A strand-rich protein surface poses a particular problem for a helical binder. Charged groups, small hydroxyls, aromatic rings and exposed backbone lie close together, and each polar group that the binder covers gives up water and needs a partner in return. The site considered here belongs to a CVNH domain-containing protein from Alcaligenaceae, and its partner is a 74-residue minibinder. All structures and binding effects described are computed, and none has been measured.

Target sequence: MKMTTRLTAVTLAALAMSLLTTPASAGSSTFQNSCRNIKLHSDDNGAWISAECRTRSGNYTKSSIAIRGLINDNGRLRGRSGEQTSYQKSCRDRRISWSKEKVSISAVCRTRAGSENNTSIEILNIENQDGKLVRR

Starting binder: QEEEEEIDERLEKILIKIHEYNNDLFQEALKSFSISVLRRLAKSKNEELRYAVKLVLSDREEEGGDDDDEEQQQ

Modelled complex:
């Protein structure tokens, strides 16, 4: 029996298999790293993001994507699957910001008591596919 | 009026397919429409088409609105 044990090789393979078998989790957005002029929009019926995103050929093209399920829950921004975005109806000073690791929306949202609360939420799972914003 | 609605629905279906196929082509197609057509498309029930059209409209209207309606008198 081999004393050296392929433990290092087995360990590396186990780590590689762990990386390969790790599901693509709901994760941070990445489009901010290859798009510019990122803007937040809203109207009576919803909200969306626009940006100029780099294509595989190196050009930039405009793209937009809906923000879904973003609501004001008593002064806190929350995501609710299957719901129409409505935070724009009761939140002001709506802003989008980002770093290499994440994209966030912040706003000042009304509470049920009639006060206002500063709140933010990370926007997940948006990537740039060849100049088009898509939801992963 | 009924024919215009049917044409608009067919146009929306085509634009949605173009968008899925190639975003560059989609953006060029949107730029080719008149402001009046774009305003009708901005009412689409397809949110991705609606928001893309609103972006194009915003860009066109910021350029001074050179459509044939009541653009600024200069």
């Amino acid at each position: 029996m081999k004393m050296t044990t392929r433990l290092t090789a087995v360990t590396l393979a186990a780590l590689a298999m762990s990386l390969l078998t790790t599901p693509a989790s709901a994760g941070s957005s990445t489009f901010q790293n290859s798009c510019r002029n990122i803007k937040l929009h809203s109207d009576d019926n919803g909200a969306w993001i626009s940006a100029e995103c780099r294509t595989r050929s190196g050009n930039y093209t405009k793209s937009s994507i809906a923000i879904r399920g973003l609501i004001n829950d008593n002064g806190r921004l929350r995501g609710r699957s299957g719901e129409q975005t409505s935070y724009q109806k009761s939140c002001r000073d709506r802003r989008i910001s980002w770093s290499k690791e994440k994209v966030s929306i912040s706003a000042v949202c009304r509470t049920r008591a009639g006060s206002e609360n500063n709140t933010s939420i990370e926007i997940l799972n948006i990537e740039n596919q060849d100049g088009k914003l898509v939801r992963r | 009026q009924e024919e215009e609605e049917e044409i608009d629905e067919r146009l929306e279906k085509i634009l949605i397919k173009i968008h899925e196929y190639n975003n560059d082509l989609f953006q060029e197609a949107l730029k080719s429409f008149s402001i009046s057509v774009l305003r009708r498309l901005a009412k689409s029930k397809n949110e991705e088409l609606r928001y893309a059209v609103k972006l194009v409209l915003s860009d066109r209207e910021e350029e001074g609105g050179d459509d044939d309606d009541e653009e600024q008198q200069q």

In the starting model, the binder's fourth helix lies across target W48, S50, K62 and A66, while its first and second helices meet target T61, K62, G131 and K132. Each variant makes one substitution in the incumbent, the best design so far, and is compared with it.

The first variant changes L to T at position 55, in the fourth helix, and is predicted to perform better than the incumbent. Leucine rests against target S50 and K62. Threonine keeps the K62 contact and forms hydrogen bonds with target W48 and S64, although binder E48 loses touch with target I65. A small hydroxyl-bearing side chain probably suits this spot because it satisfies polar groups that leucine can only cover. The substitution is carried forward.

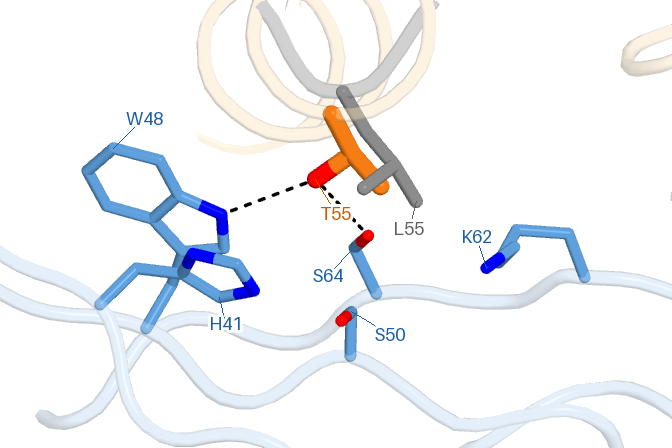
L to T at position 55, with the old side chain in gray, the new one in orange, and target H41, W48, S50, K62 and S64 in blue. Dashes in these pictures mark polar contacts in a single prediction; the description keeps to bonds found in a majority of the models.

With D to E at position 24, in the second helix, predicted binding rises. Aspartate forms a hydrogen bond with target T61, whereas glutamate lies against target T55 and T61. The charge is unchanged, so the added methylene seems to supply enough reach and surface contact to outweigh the lost bond. This variant becomes the incumbent.

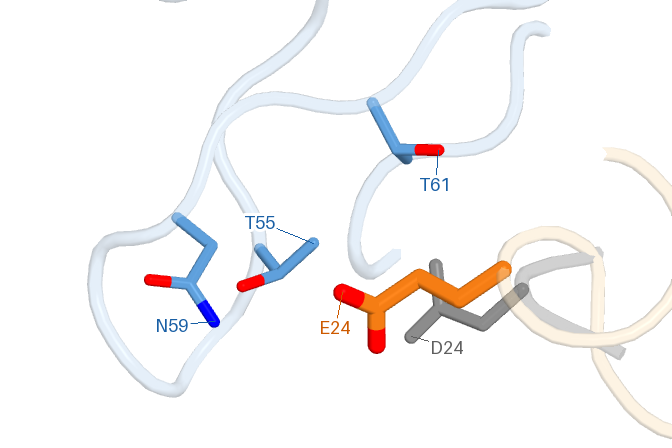
D to E at position 24, with target T55, N59 and T61.

Incorporating E to D at position 47 is not expected to alter affinity. The shorter acid, in the fourth helix, gives up contact with target A66 but keeps the salt bridge to target R68, which may be the more useful interaction. The incumbent stands.

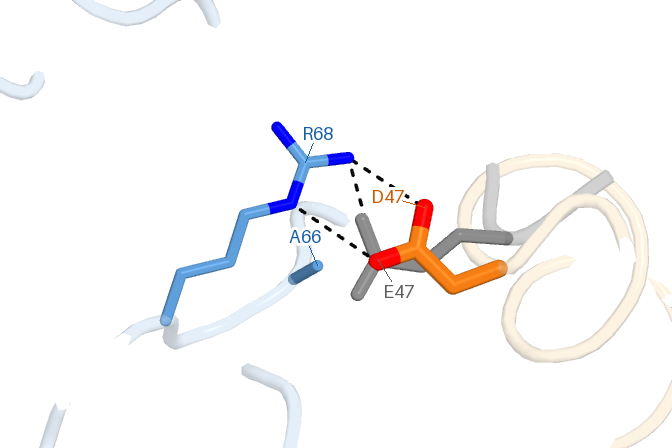
E to D at position 47, with target A66 and R68.

For modelled binding, Q to H at position 74 is neutral. The glutamine that ends the binder's tail touches target S97, while histidine finds no lasting partner. A contact at a presumably mobile chain end appears to be worth little, and Q74 stays.

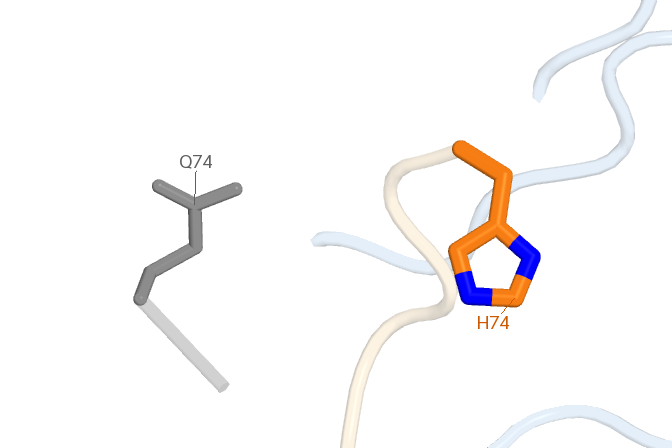
Q to H at position 74, with the old binder superimposed on the new pose.

Changing T to N at position 55 greatly weakens predicted binding. Asparagine preserves the hydrogen bond to target W48 and the contact with target K62, but the bond to target S64 disappears and the binder sits differently. Polarity alone seems insufficient here: the longer, planar amide probably cannot reproduce the geometry of the threonine hydroxyl. Threonine is retained.

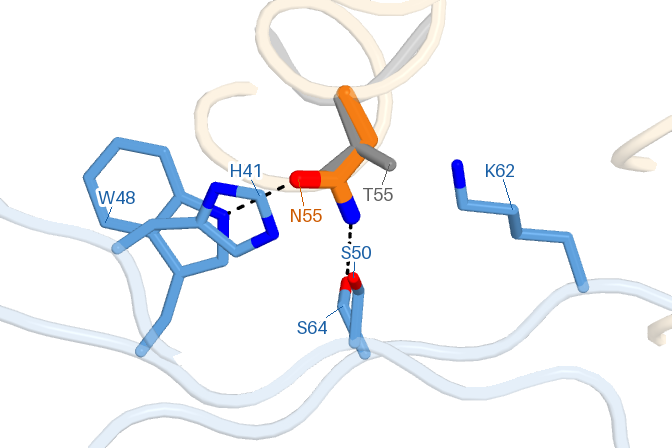
T to N at position 55, with target H41, W48, S50, K62 and S64.

The variant with N to M at position 23 is computed to perform worse than the incumbent. From the second helix, asparagine forms hydrogen bonds with the backbone of target K62 and G131 and leans on target K132. Methionine touches target T61, G131 and K132 without those bonds, and binder H19 no longer nestles against K132. The likely cost is backbone left covered but unsatisfied, and the variant is set aside.

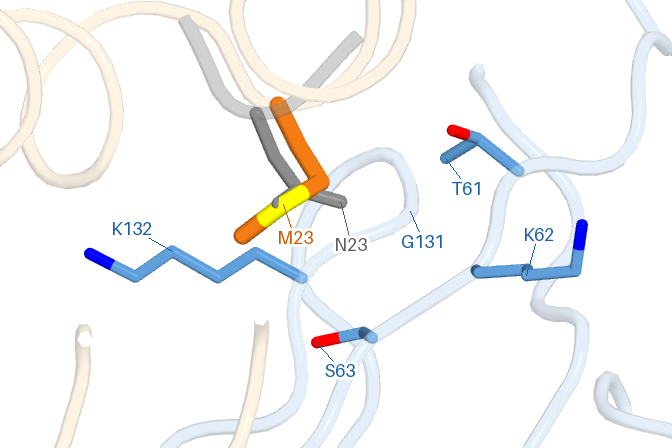
N to M at position 23, with target T61, K62, S63, G131 and K132.

With E to D at position 62, predicted binding stays level. Glutamate reaches from the fourth helix to form a salt bridge with target K39, whereas the shorter aspartate holds no persistent contact. The ion pair apparently contributes little, as is common where water competes for the charges. The incumbent keeps E62.

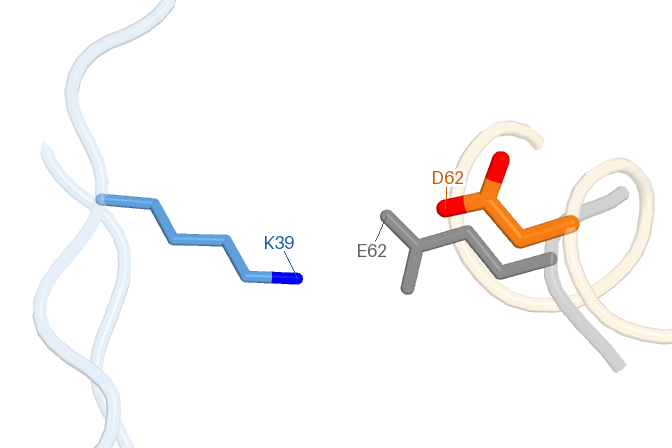
E to D at position 62, with target K39.

Introducing N to S at position 23 leaves expected affinity about the same. Serine keeps the hydrogen bond to the backbone of target G131 and the contact with target K132, but not the bond to target K62. The binder resettles, its E24 gaining a hydrogen bond to target N59 and its H19 losing a backbone hydrogen bond to K132. A small polar residue that still engages G131 may be sufficient, or the gains and losses may cancel. N23 remains.

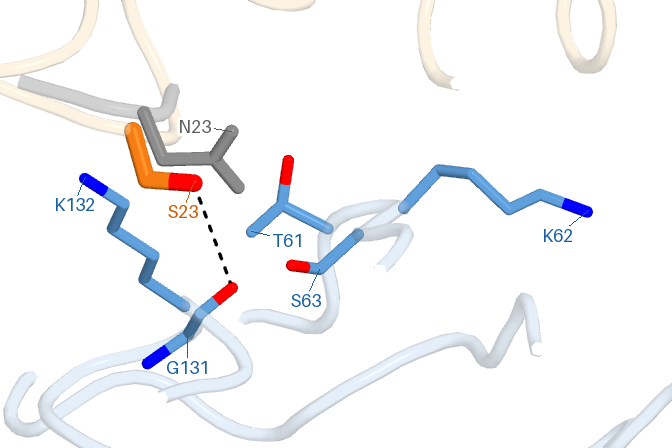
N to S at position 23, with target T61, K62, S63, G131 and K132.

Substituting Q to V at position 73 is predicted to be neutral for binding. Glutamine lies against target W98, and valine, though more hydrophobic, does not stay in contact with the target. This tail interaction also looks dispensable, and the incumbent is unchanged.

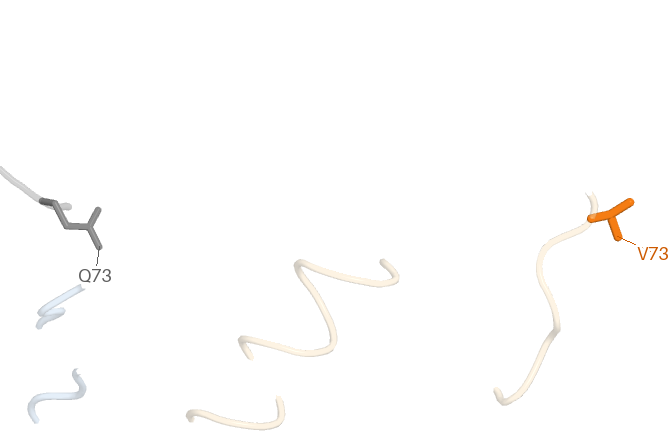
Q to V at position 73, with the old binder superimposed on the new pose.

The computed effect of N to F at position 23 is to weaken binding severely. The ring meets target T61, S63, G131 and K132 but cannot supply asparagine's hydrogen bonds. As the binder moves, its E24 leaves target T55 and T61, and its own T55 loses the bond to target S64, which instead bonds to the backbone of binder A52. Bulk at this position seems to disturb other parts of the interface, and the substitution is dropped.

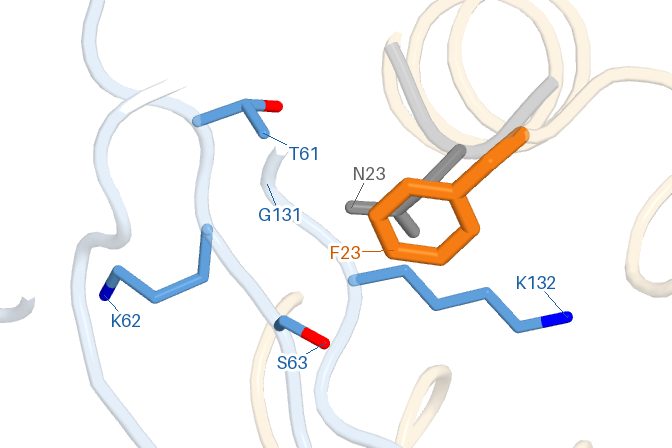
N to F at position 23, with target T61, K62, S63, G131 and K132.

The variant with E to K at position 20 performs on par with the incumbent in the prediction. Either side chain, projecting from the first helix, only grazes target K132, and binder T55 picks up a contact with target S50. Indifference to charge reversal near a lysine suggests that this position is peripheral. E20 is kept.

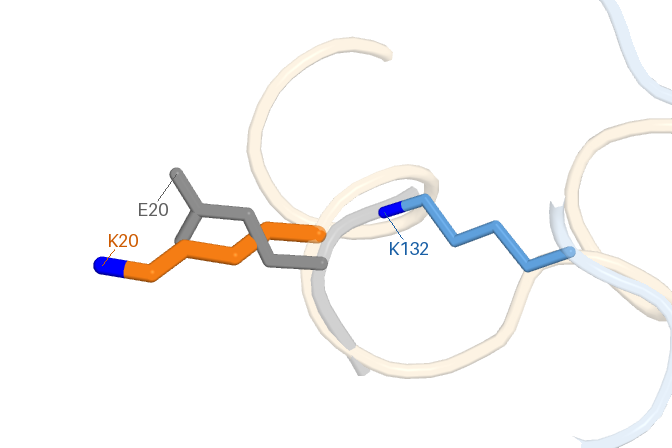
E to K at position 20, with target K132.

With Q to S at position 72, modelled binding holds steady. Glutamine merely brushes target I96, and serine has no regular partner, so there is probably little to lose in this part of the tail. The incumbent stands.

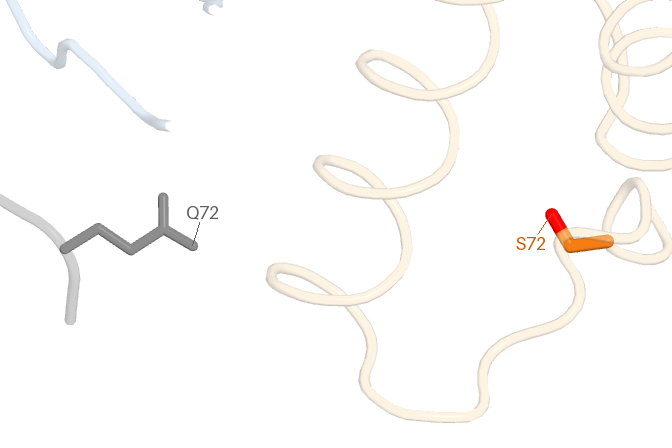
Q to S at position 72, with the old binder superimposed on the new pose.

Incorporating Y to R at position 51, in the fourth helix, is expected to reduce affinity sharply. Arginine touches target W48 and A66 as tyrosine does, but the binder is displaced. Its D59 gains a salt bridge to target K39, while its H19 parts from target K132 and its N23 loses the bond to target G131. A flexible, charged chain is presumably a poor replacement for a flat ring against this nonpolar patch. Y51 is retained.

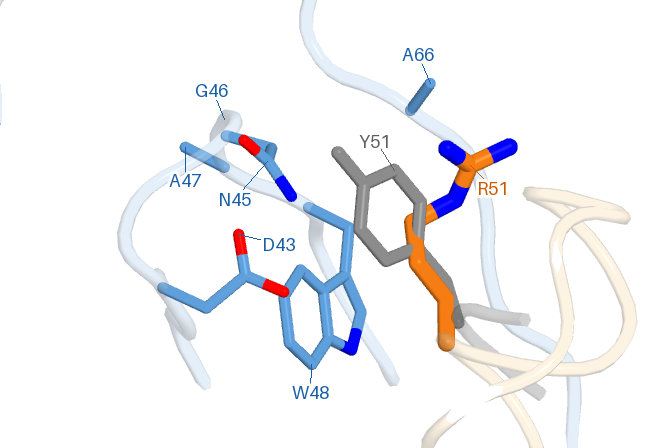
Y to R at position 51, with target D43, N45, G46, A47, W48 and A66.

For predicted binding, H to F at position 19 is detrimental. Like histidine, phenylalanine rests against target K132 from the first helix and keeps the backbone hydrogen bond to it, so the local contacts do not explain the result. Farther away, binder E48 gains a hydrogen bond to the backbone of target A66, and binder T55 loses its bond to target S64, which may contribute to the decline. H19 stays.

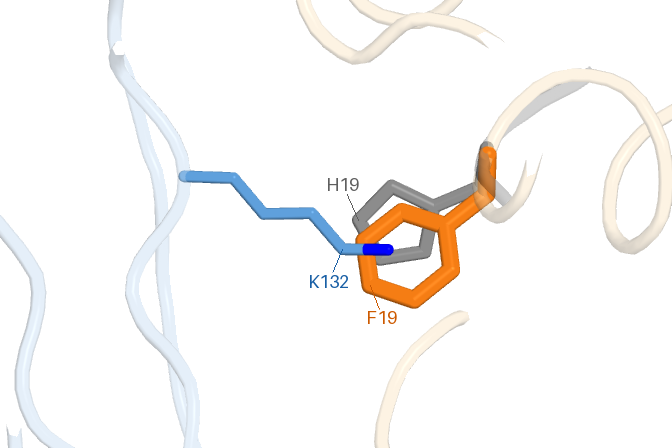
H to F at position 19, with target K132.

Changing K to H at position 54 weakens binding in the model. Both residues lie against target W48 from the fourth helix, but only lysine forms a salt bridge with target D43. Histidine is shorter and mostly uncharged at neutral pH, making the missing ion pair the likely cause. Lysine is kept.

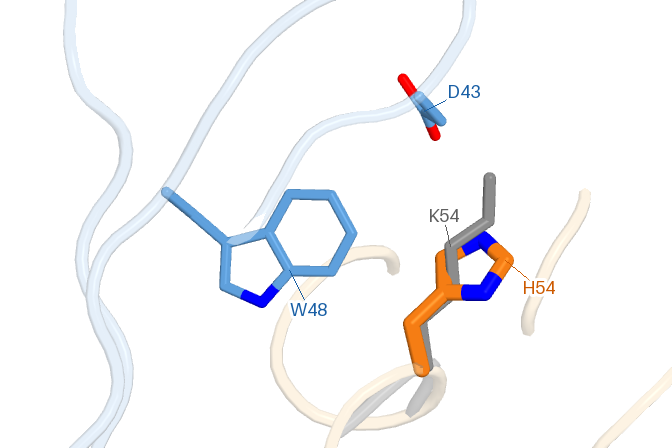
K to H at position 54, with target D43 and W48.

The variant with E to Q at position 20 is predicted to match the incumbent. Glutamine, like glutamate, makes only glancing contact with target K132, and binder T55 again comes against target S50. Acid, base and neutral amide thus appear interchangeable here, and the substitution is not adopted.

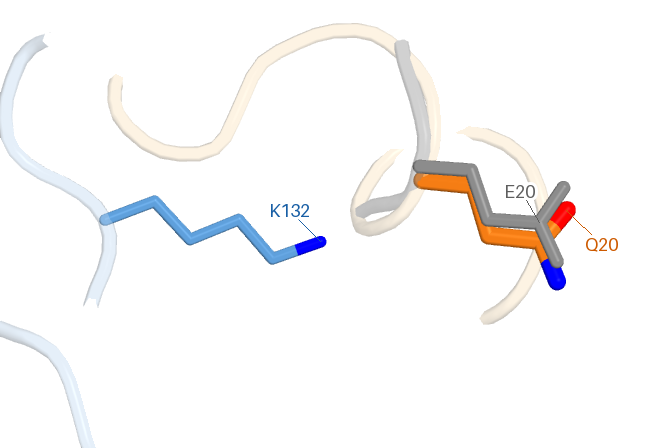
E to Q at position 20, with target K132.

With Q to L at position 27, in the second helix, predicted binding falls. Leucine still touches target K62 but cannot form glutamine's hydrogen bond to its backbone. The binder changes position, loosening its H19 from target K132 and its E24 from target T55, and breaking the bond between its N23 and target G131. The amide plausibly helps hold this helix in register, and Q27 remains.

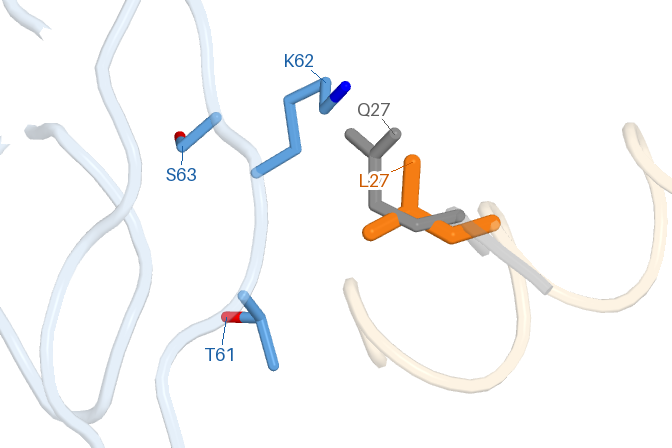
Q to L at position 27, with target T61, K62 and S63.

The best design overall combines L to T at position 55 with D to E at position 24. It is predicted to bind far better than the starting binder, and its interface is modelled with confidence.

Final binder: QEEEEEIDERLEKILIKIHEYNNELFQEALKSFSISVLRRLAKSKNEELRYAVKTVLSDREEEGGDDDDEEQQQ

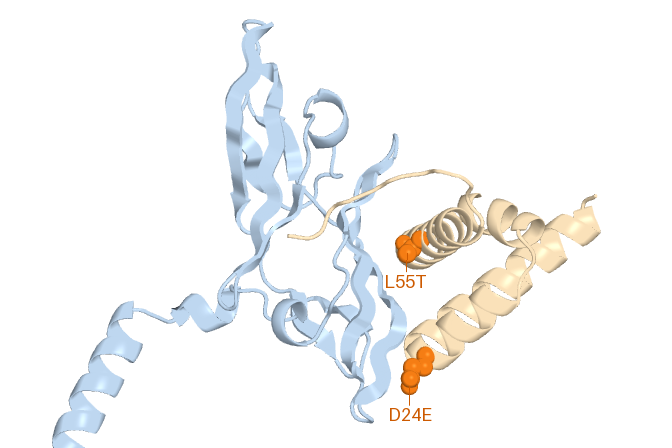
The final complex, with the target in pale blue, the binder in pale orange, and side chains that differ from the start as orange spheres.

The predictions favor a binder that combines an aromatic contact with well-placed polar groups. On the fourth helix, this means tyrosine at position 51 against target W48 and A66, lysine at 54 reaching target D43, and threonine at 55 bonding to target W48 and S64. On the second helix, it means asparagine or serine at 23 and glutamine at 27 to engage the target's backbone, with glutamate at 24 extending across target T55 and T61. In the first helix, histidine is preferred to phenylalanine at 19.

Binder positions 20, 47, 62 and 72 to 74 tolerate the substitutions tried, and the salt bridge from binder D59 to target K62 is untested. The changes to avoid, according to the models, are hydrophobic replacements for the amides at 23 and 27, arginine in place of the ring at 51, loss of the long cationic side chain at 54, and leucine or asparagine in place of the compact threonine at 55.